# Antibody substitutions against an HxlR-type helix-turn-helix protein

The target is an HTH hxlR-type domain-containing protein. Its site combines a helical surface rich in basic residues with neighbouring strands and a largely hydrophobic loop.

Target sequence: MEECDIQTKQYNVPVEATLEVIGGKWKVVILCLLKEGTKRFGELHRYMPSASKKMLTQQLRELEEDGLVNRSVYHQVPLKVEYSLTEQGESLRTILNLMCEWGEARIHK

Starting antibody Fv: VH: EVQLVESGGGLVQPGGSLRLSCAASGFTFSKYFMNWVRQAPGKGLEWVSWIHPDSPEAYYADSVKGRFTISRDNAKNSLSLQMNSLRDEDTAVYYCARLIVDGPGNYMDVWGQGTTVTVSS VL: DIQMTQSPSSVSASVGDRVTITCRASQGIDDNVAWYQQKPGKAPKFLIYAADILQSGVPSRFSGSGSGTDFTLTISSLQPEDFATYYCLQDYTAPATFGGGTKVEIK

The predicted pose of the binder on its target:
């Protein structure tokens, strides 16, 4: 066996790596909202009223840690936080659009 | 472990000067806004000042504006408060605190133990 | 400046009691209120921000509510370690301002 103490992560299929970063109900919803433009927390929460503020906060932190969402602090009174997609988050746009199209077709029939 | 430790308090006469320091450890200091908050004996908490993570931008309470200067040295993980033209009403315990600027709102999640400043003639 | 009026200034309570502390802002501040606990001789300890979001590790007997100008901190069943002074803080506009504090005393 090679002398590497650190194994590369094993996946059954590559989509498992995708689900590690966008899995669950809320992360894809957040990403879909942010692909439409930069938003503040309250704007995101208004679109997601069934998600608690604590849940949304945690989901945004995880997306930031995974490199998909930028969190920017603006120097105004009061200090404000805005969220936007990173370059890596933007790379998901086509995937998110296809998911929306599939979902729309499902809703209509 | 995230820690903040203040120092530099003491007894000083009115009109005098004092410099407080706050040593930070256990986190990336240069990423955070930092505060000074004070508490006069037997009184409530009063916000004094905050400073931007990596620029000289700072804000002050009206009660200290022009007399106090907040500063930081990110290479040394150190926050400072230079206090000039001290008055009796500046007598207080001075805390440094880390400010979290978050989407839902702001808060000070980590506080030091405080250092005591006594201004007495 | 935004004034934060905190009431009551003190309350005497027994272990197991429900304690309610209020803060009123002099103008609308949405939900931009944080709550802090302070024991004598100690630094404040952060509890709640954005009116109702508990910090990790804060016991679930603590809760916050309110928006606009009226805010409440509730301790549903007071424990011995909860005897302290509680402060609200607005950081909606500079300068940040604290309420005057509410001392929760045994008995």

All structures and outcomes here are computed predictions, unverified by measurement. Numbering runs sequentially along each chain rather than following an antibody scheme. Each step modifies the reference, meaning the best design so far.

## Step 1: heavy-chain D102->E/P104->I

In CDR-H3, D102 forms a salt bridge with target R61, and P104 rests against target F41. For this variant, predicted binding strength grows, and it becomes the reference. E102 keeps the bridge, while I104 also reaches target K53 and T57, which may bury more surface.

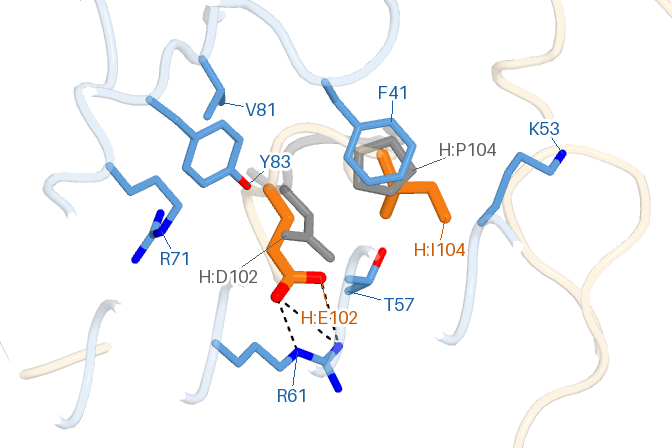
Heavy-chain D102->E/P104->I near target F41 and R61, with old side chains gray, new ones orange and target residues blue. Here and below, any dashes link polar atoms that lie close in one sampled model; the text follows the consensus of the predictions, so the two can differ.

## Step 2: heavy-chain V101->D/I104->V, light-chain Y49->F

Heavy-chain V101 touches target V73 and L79, and its backbone hydrogen-bonds to target R71. I104 meets target F41, K53 and T57, while framework Y49 has no steady partner. On this prediction, the substitutions would make binding much weaker. No reliable pose emerges, plausibly because aspartate puts a charge against hydrophobic residues.

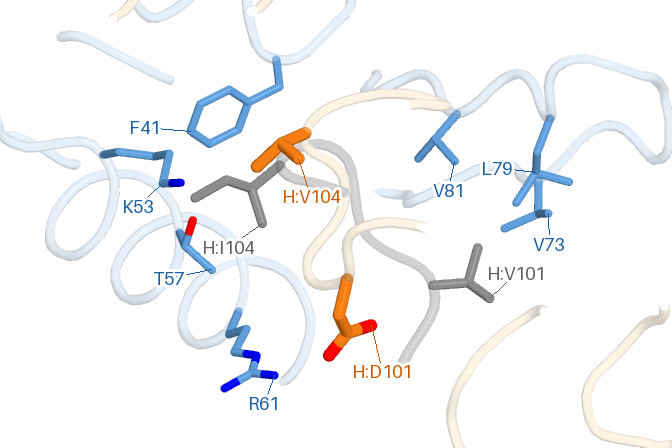
Heavy-chain V101->D/I104->V near target F41, V73 and L79.

## Step 3: heavy-chain E102->W/G103->F

E102 pairs with target R61, and the G103 backbone bonds to target Y83. This set is predicted to underperform the reference by far. Its placement is uncertain, but losing the charge and crowding the loop with aromatic rings could both hurt.

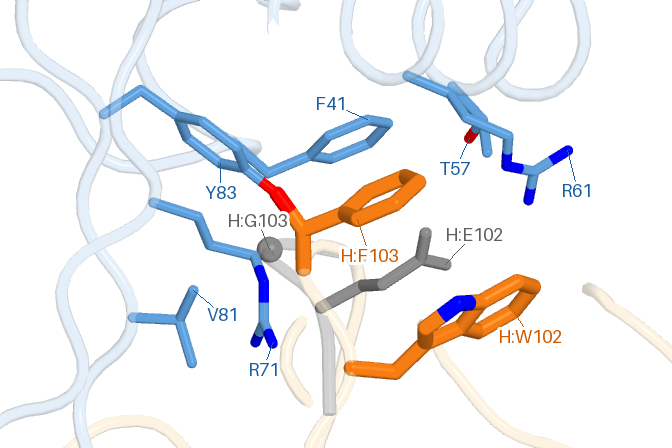
Heavy-chain E102->W/G103->F near target R61 and Y83.

## Step 4: heavy-chain E102->V, light-chain D91->Y

E102 bridges to target R61, while D91 in CDR-L3 has no lasting target contact. Predicted binding strength shrinks sharply. The model settles on no clear complex, perhaps because valine cannot pair with arginine, though tyrosine may contribute.

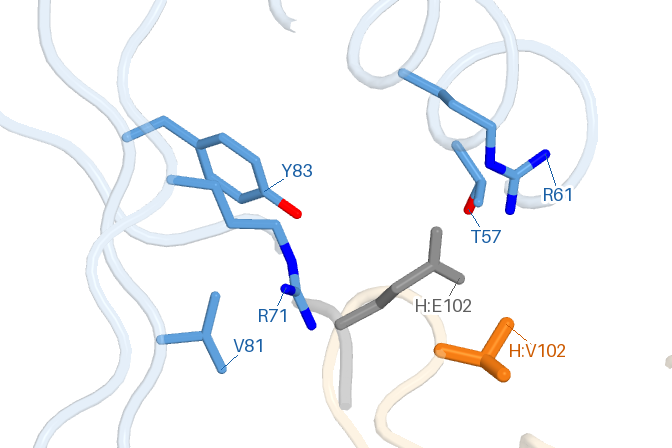
Heavy-chain E102->V near target R61 and R71.

## Step 5: heavy-chain E57->K/E102->R

E57 in CDR-H2 hydrogen-bonds to target H75, and E102 pairs with target R61. As modelled, reversing both charges would make binding far weaker. The pose is unresolved, and repulsion from the basic site is a likely cause.

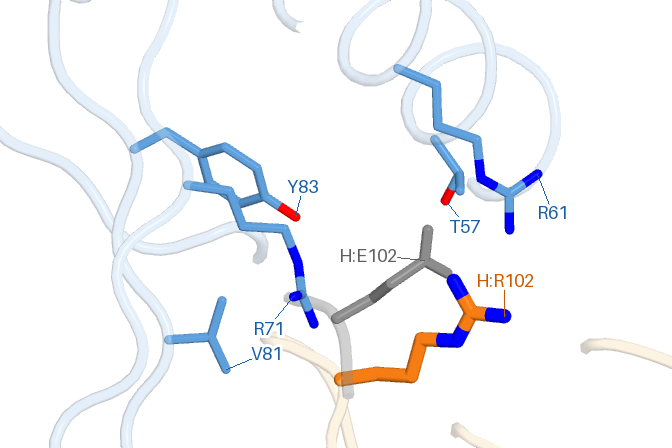
Heavy-chain E102->R near target R61 and R71.

## Step 6: heavy-chain W50->I, light-chain D52->E/D91->Y

Heavy-chain W50 lies against target L79. Light-chain D52 bridges to target K53, while D91 lacks a steady partner. The variant trails the reference in the prediction. I50 loses its contact, E52 only grazes target K53, and Y91 finds no partner. Light-chain A50 also loses its bond to that lysine. These losses probably outweigh a new bond from heavy-chain Y59 to the target H75 backbone.

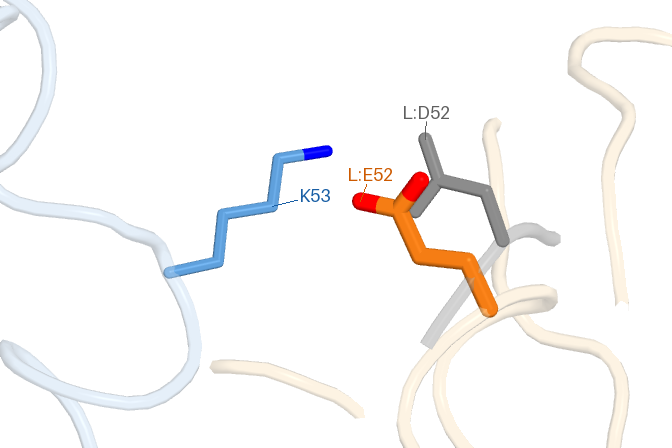
Light-chain D52->E beside target K53.

## Step 7: heavy-chain E102->D/I104->P, light-chain D91->A

E102 pairs with target R61, I104 touches target F41, K53 and T57, and D91 remains unpartnered. Predicted binding strength grows, giving a new reference. D102 bridges to both target R61 and R71, P104 meets target F41 and T57, and A91 brushes target L79. Light-chain Y49 replaces heavy-chain Y107 in bonding to target R61, and heavy-chain E57 leaves target H75.

The heavy chain is back to its starting sequence, so the gain over the start belongs to D91->A. Removing a charge near the target's hydrophobic loop may make that surface easier to bury.

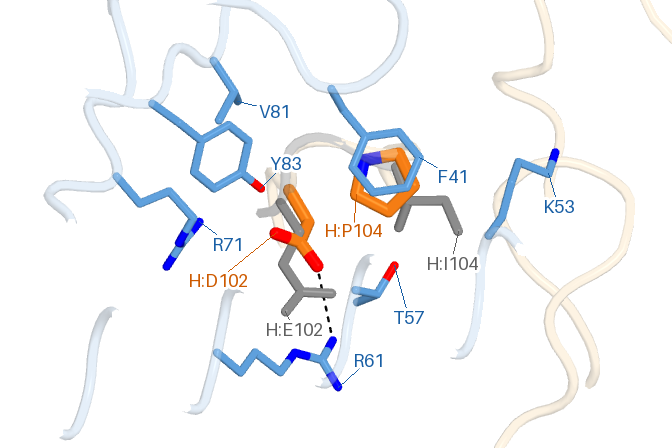
Heavy-chain E102->D/I104->P near target F41, R61 and R71.

## Step 8: heavy-chain D54->G/D102->E/N106->Y

D54 and N106 skim target H75 and L79 respectively, and D102 holds both target arginines. On this prediction, binding would be much weaker. There is no dependable pose to explain why. Glutamate is tolerated in step 1, so the other substitutions or the changed background may be responsible.

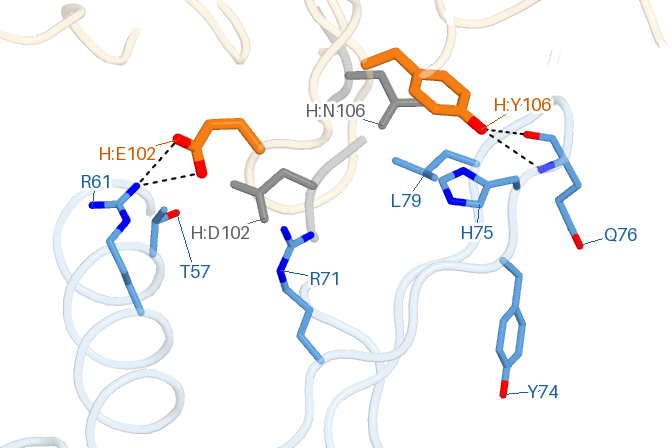
Heavy-chain D102->E/N106->Y near target R61, R71 and L79.

## Step 9: heavy-chain D54->T, light-chain I53->W/T93->W

Heavy-chain D54 grazes target H75. Light-chain I53 contacts target K53 and K54, and T93 contacts target P78. The set is predicted to underperform the reference. T54 has no steady contact, while W53 adds target T57 and W93 adds target V77. Other contacts appear, including a bridge from light-chain D30 to target R40. However, CDR-H3 loses its bridge to target R61 and its backbone bonds to target R71 and Y83, suggesting that peripheral bulk displaces the centre.

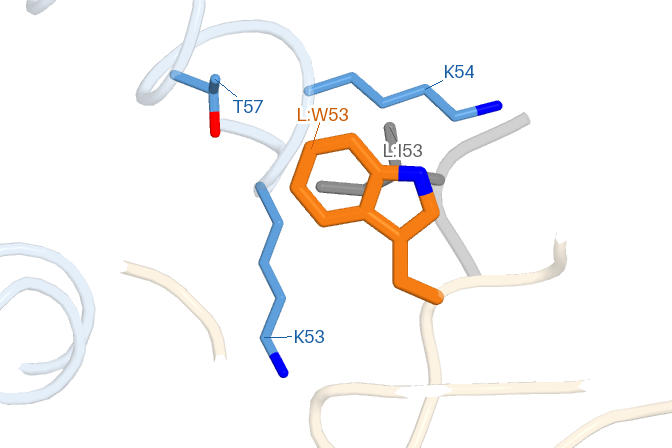
Light-chain I53->W near target K53, K54 and T57.

## Step 10: heavy-chain P53->L/D102->Q, light-chain I53->Y

Heavy-chain P53 touches target H75, D102 pairs with the target arginines, and light-chain I53 lies along target K53 and K54. Modelled binding strength shrinks greatly. No trustworthy arrangement results, and glutamine's lack of charge is one plausible reason.

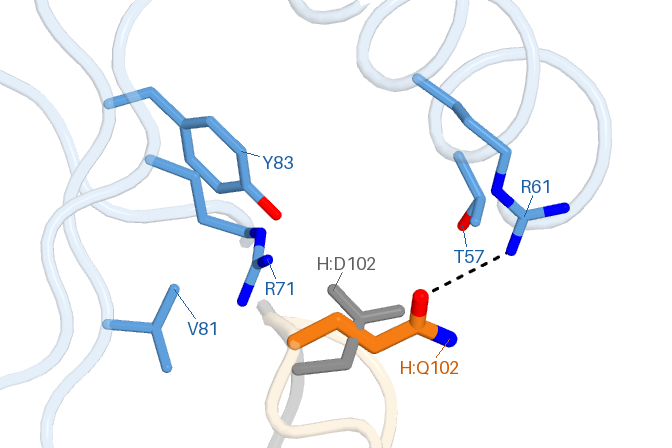
Heavy-chain D102->Q near target R61 and R71.

## Step 11: heavy-chain F33->R/N106->G, light-chain D52->R

F33 in CDR-H1 covers target H75 and L79, N106 brushes that leucine, and light-chain D52 bridges to target K53. These substitutions are expected to make binding far weaker. The geometry is uncertain, but arginine probably suits neither a hydrophobic patch nor a position facing lysine.

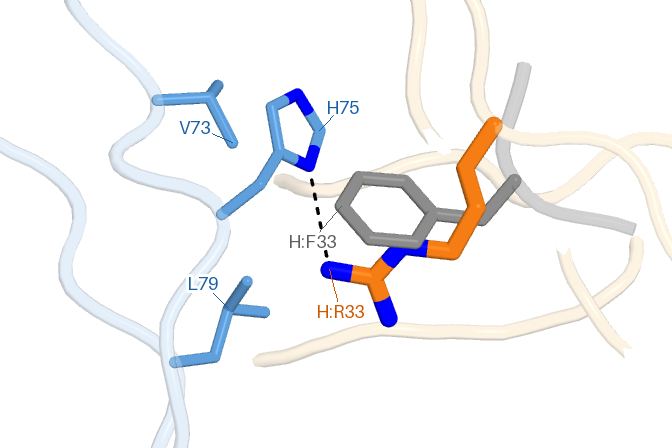
Heavy-chain F33->R near target V73, H75 and L79.

## Step 12: light-chain D31->I/Y92->P

D31 in CDR-L1 bridges to target K53. Y92 touches target P78 and bonds backbone to backbone with target L79. In the prediction, this pair falls far behind the reference. I31 still touches the lysine but cannot form a salt bridge. P92 keeps the backbone bond, yet both it and light-chain T93 lose target P78. Either the lost charge or the lost packing could matter.

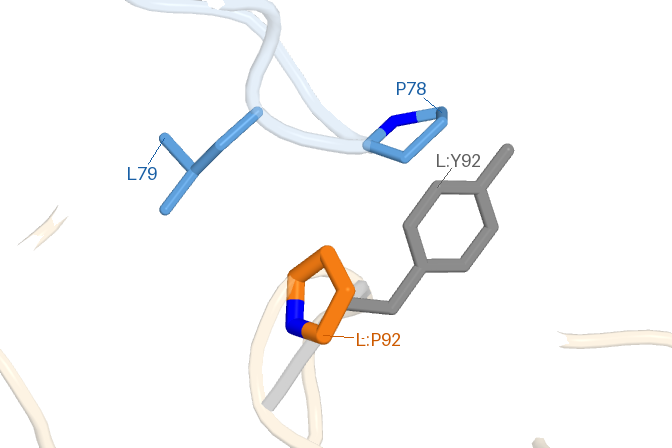
Light-chain Y92->P beside target P78 and L79.

## Step 13: heavy-chain F33->I, light-chain Y92->L

F33 contacts target H75 and L79, and Y92 engages target P78 and L79. Predicted binding strength grows, and both substitutions join the reference. The new residues keep those contacts. Heavy-chain H52 gains a bond to the target H75 backbone and contact with target Q76, and light-chain A94 reaches target V77, although bonds to target Y83 and R61 from heavy-chain G103 and light-chain Y49 disappear. Smaller hydrophobic side chains may let the target loop settle closer.

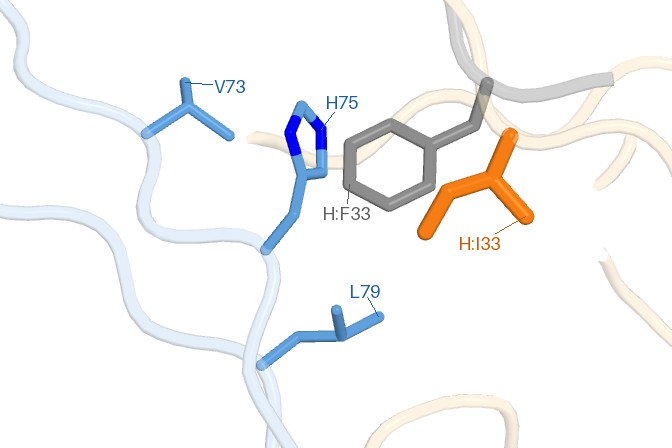
Heavy-chain F33->I near target V73, H75 and L79.

## Step 14: light-chain A50->W/T93->W/A94->Y

The A50 backbone bonds to target K53, while T93 and A94 touch target P78 and V77. As computed, this set would make binding much weaker. W50 adds packing against target F41 and K53, and both W93 and Y94 meet target V77. Heavy-chain H52 and P104 lose target Q76 and T57, so the rings may disturb the heavy chain's fit.

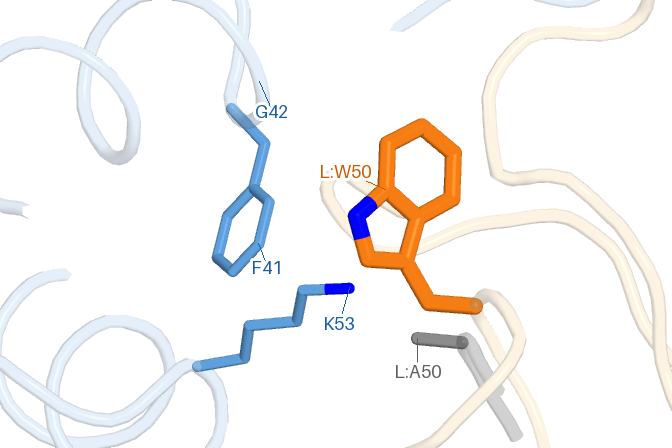
Light-chain A50->W near target F41 and K53.

## Step 15: heavy-chain K31->E/N106->Y, light-chain Y49->S

K31, N106 and Y49 make only glancing contact with target H75, L79 and T57 respectively. This variant is predicted to underperform the reference. Y106 now rests against target L79 and bonds to its backbone, E31 stays marginal, and S49 loses touch. These contacts do not clearly explain the decline.

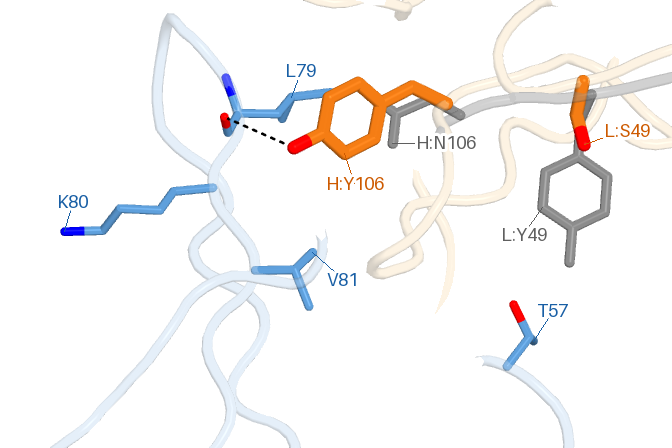
Heavy-chain N106->Y and light-chain Y49->S near target T57 and L79.

## Step 16: heavy-chain H52->R/P104->W/N106->Y

H52 engages target H75 and Q76, P104 meets target F41 and T57, and N106 skims target L79. Predicted binding strength shrinks. R52 retains only packing against target H75, W104 keeps proline's partners, and Y106 leans on target L79 as heavy-chain I33 leaves it. Heavy-chain G103 regains target Y83, but D102 loses target R61, probably a poor trade.

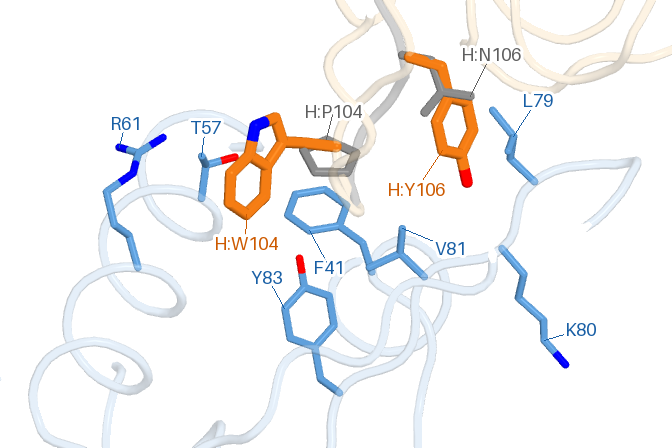
Heavy-chain P104->W/N106->Y near target F41, T57 and L79.

## The resulting design

The best design comes from step 13. It carries heavy-chain F33->I and light-chain D91->A/Y92->L, and is predicted to bind far better than the start.

Final sequence: VH: EVQLVESGGGLVQPGGSLRLSCAASGFTFSKYIMNWVRQAPGKGLEWVSWIHPDSPEAYYADSVKGRFTISRDNAKNSLSLQMNSLRDEDTAVYYCARLIVDGPGNYMDVWGQGTTVTVSS VL: DIQMTQSPSSVSASVGDRVTITCRASQGIDDNVAWYQQKPGKAPKFLIYAADILQSGVPSRFSGSGSGTDFTLTISSLQPEDFATYYCLQALTAPATFGGGTKVEIK

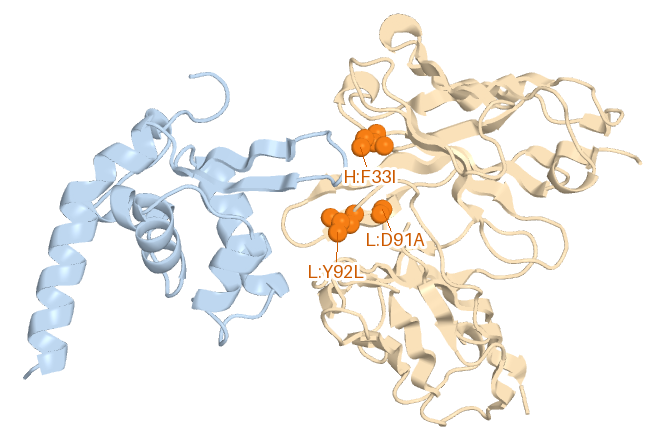
The whole final complex, with the target pale blue, the binder pale orange and side chains differing from the start as orange spheres.

## What this target wants

The predictions favor acidic side chains facing the basic surface: heavy-chain D102 (or glutamate in some backgrounds) by the target arginines, and light-chain D31 and D52 by target K53. Nearby, heavy-chain position 104 covers target F41 with either proline or isoleucine.

Around target V73 to L79, they favor modest hydrophobic residues at heavy-chain 33 and 101 and light-chain 92, supported by heavy-chain W50 and H52, with a small neutral residue at light-chain 91.

They disfavor removing or reversing the paired acidic charges, placing charge against the hydrophobic patch, and adding large aromatics at the rim, even where these add contacts. Those warnings come from combined substitutions, so each residue's share remains an inference.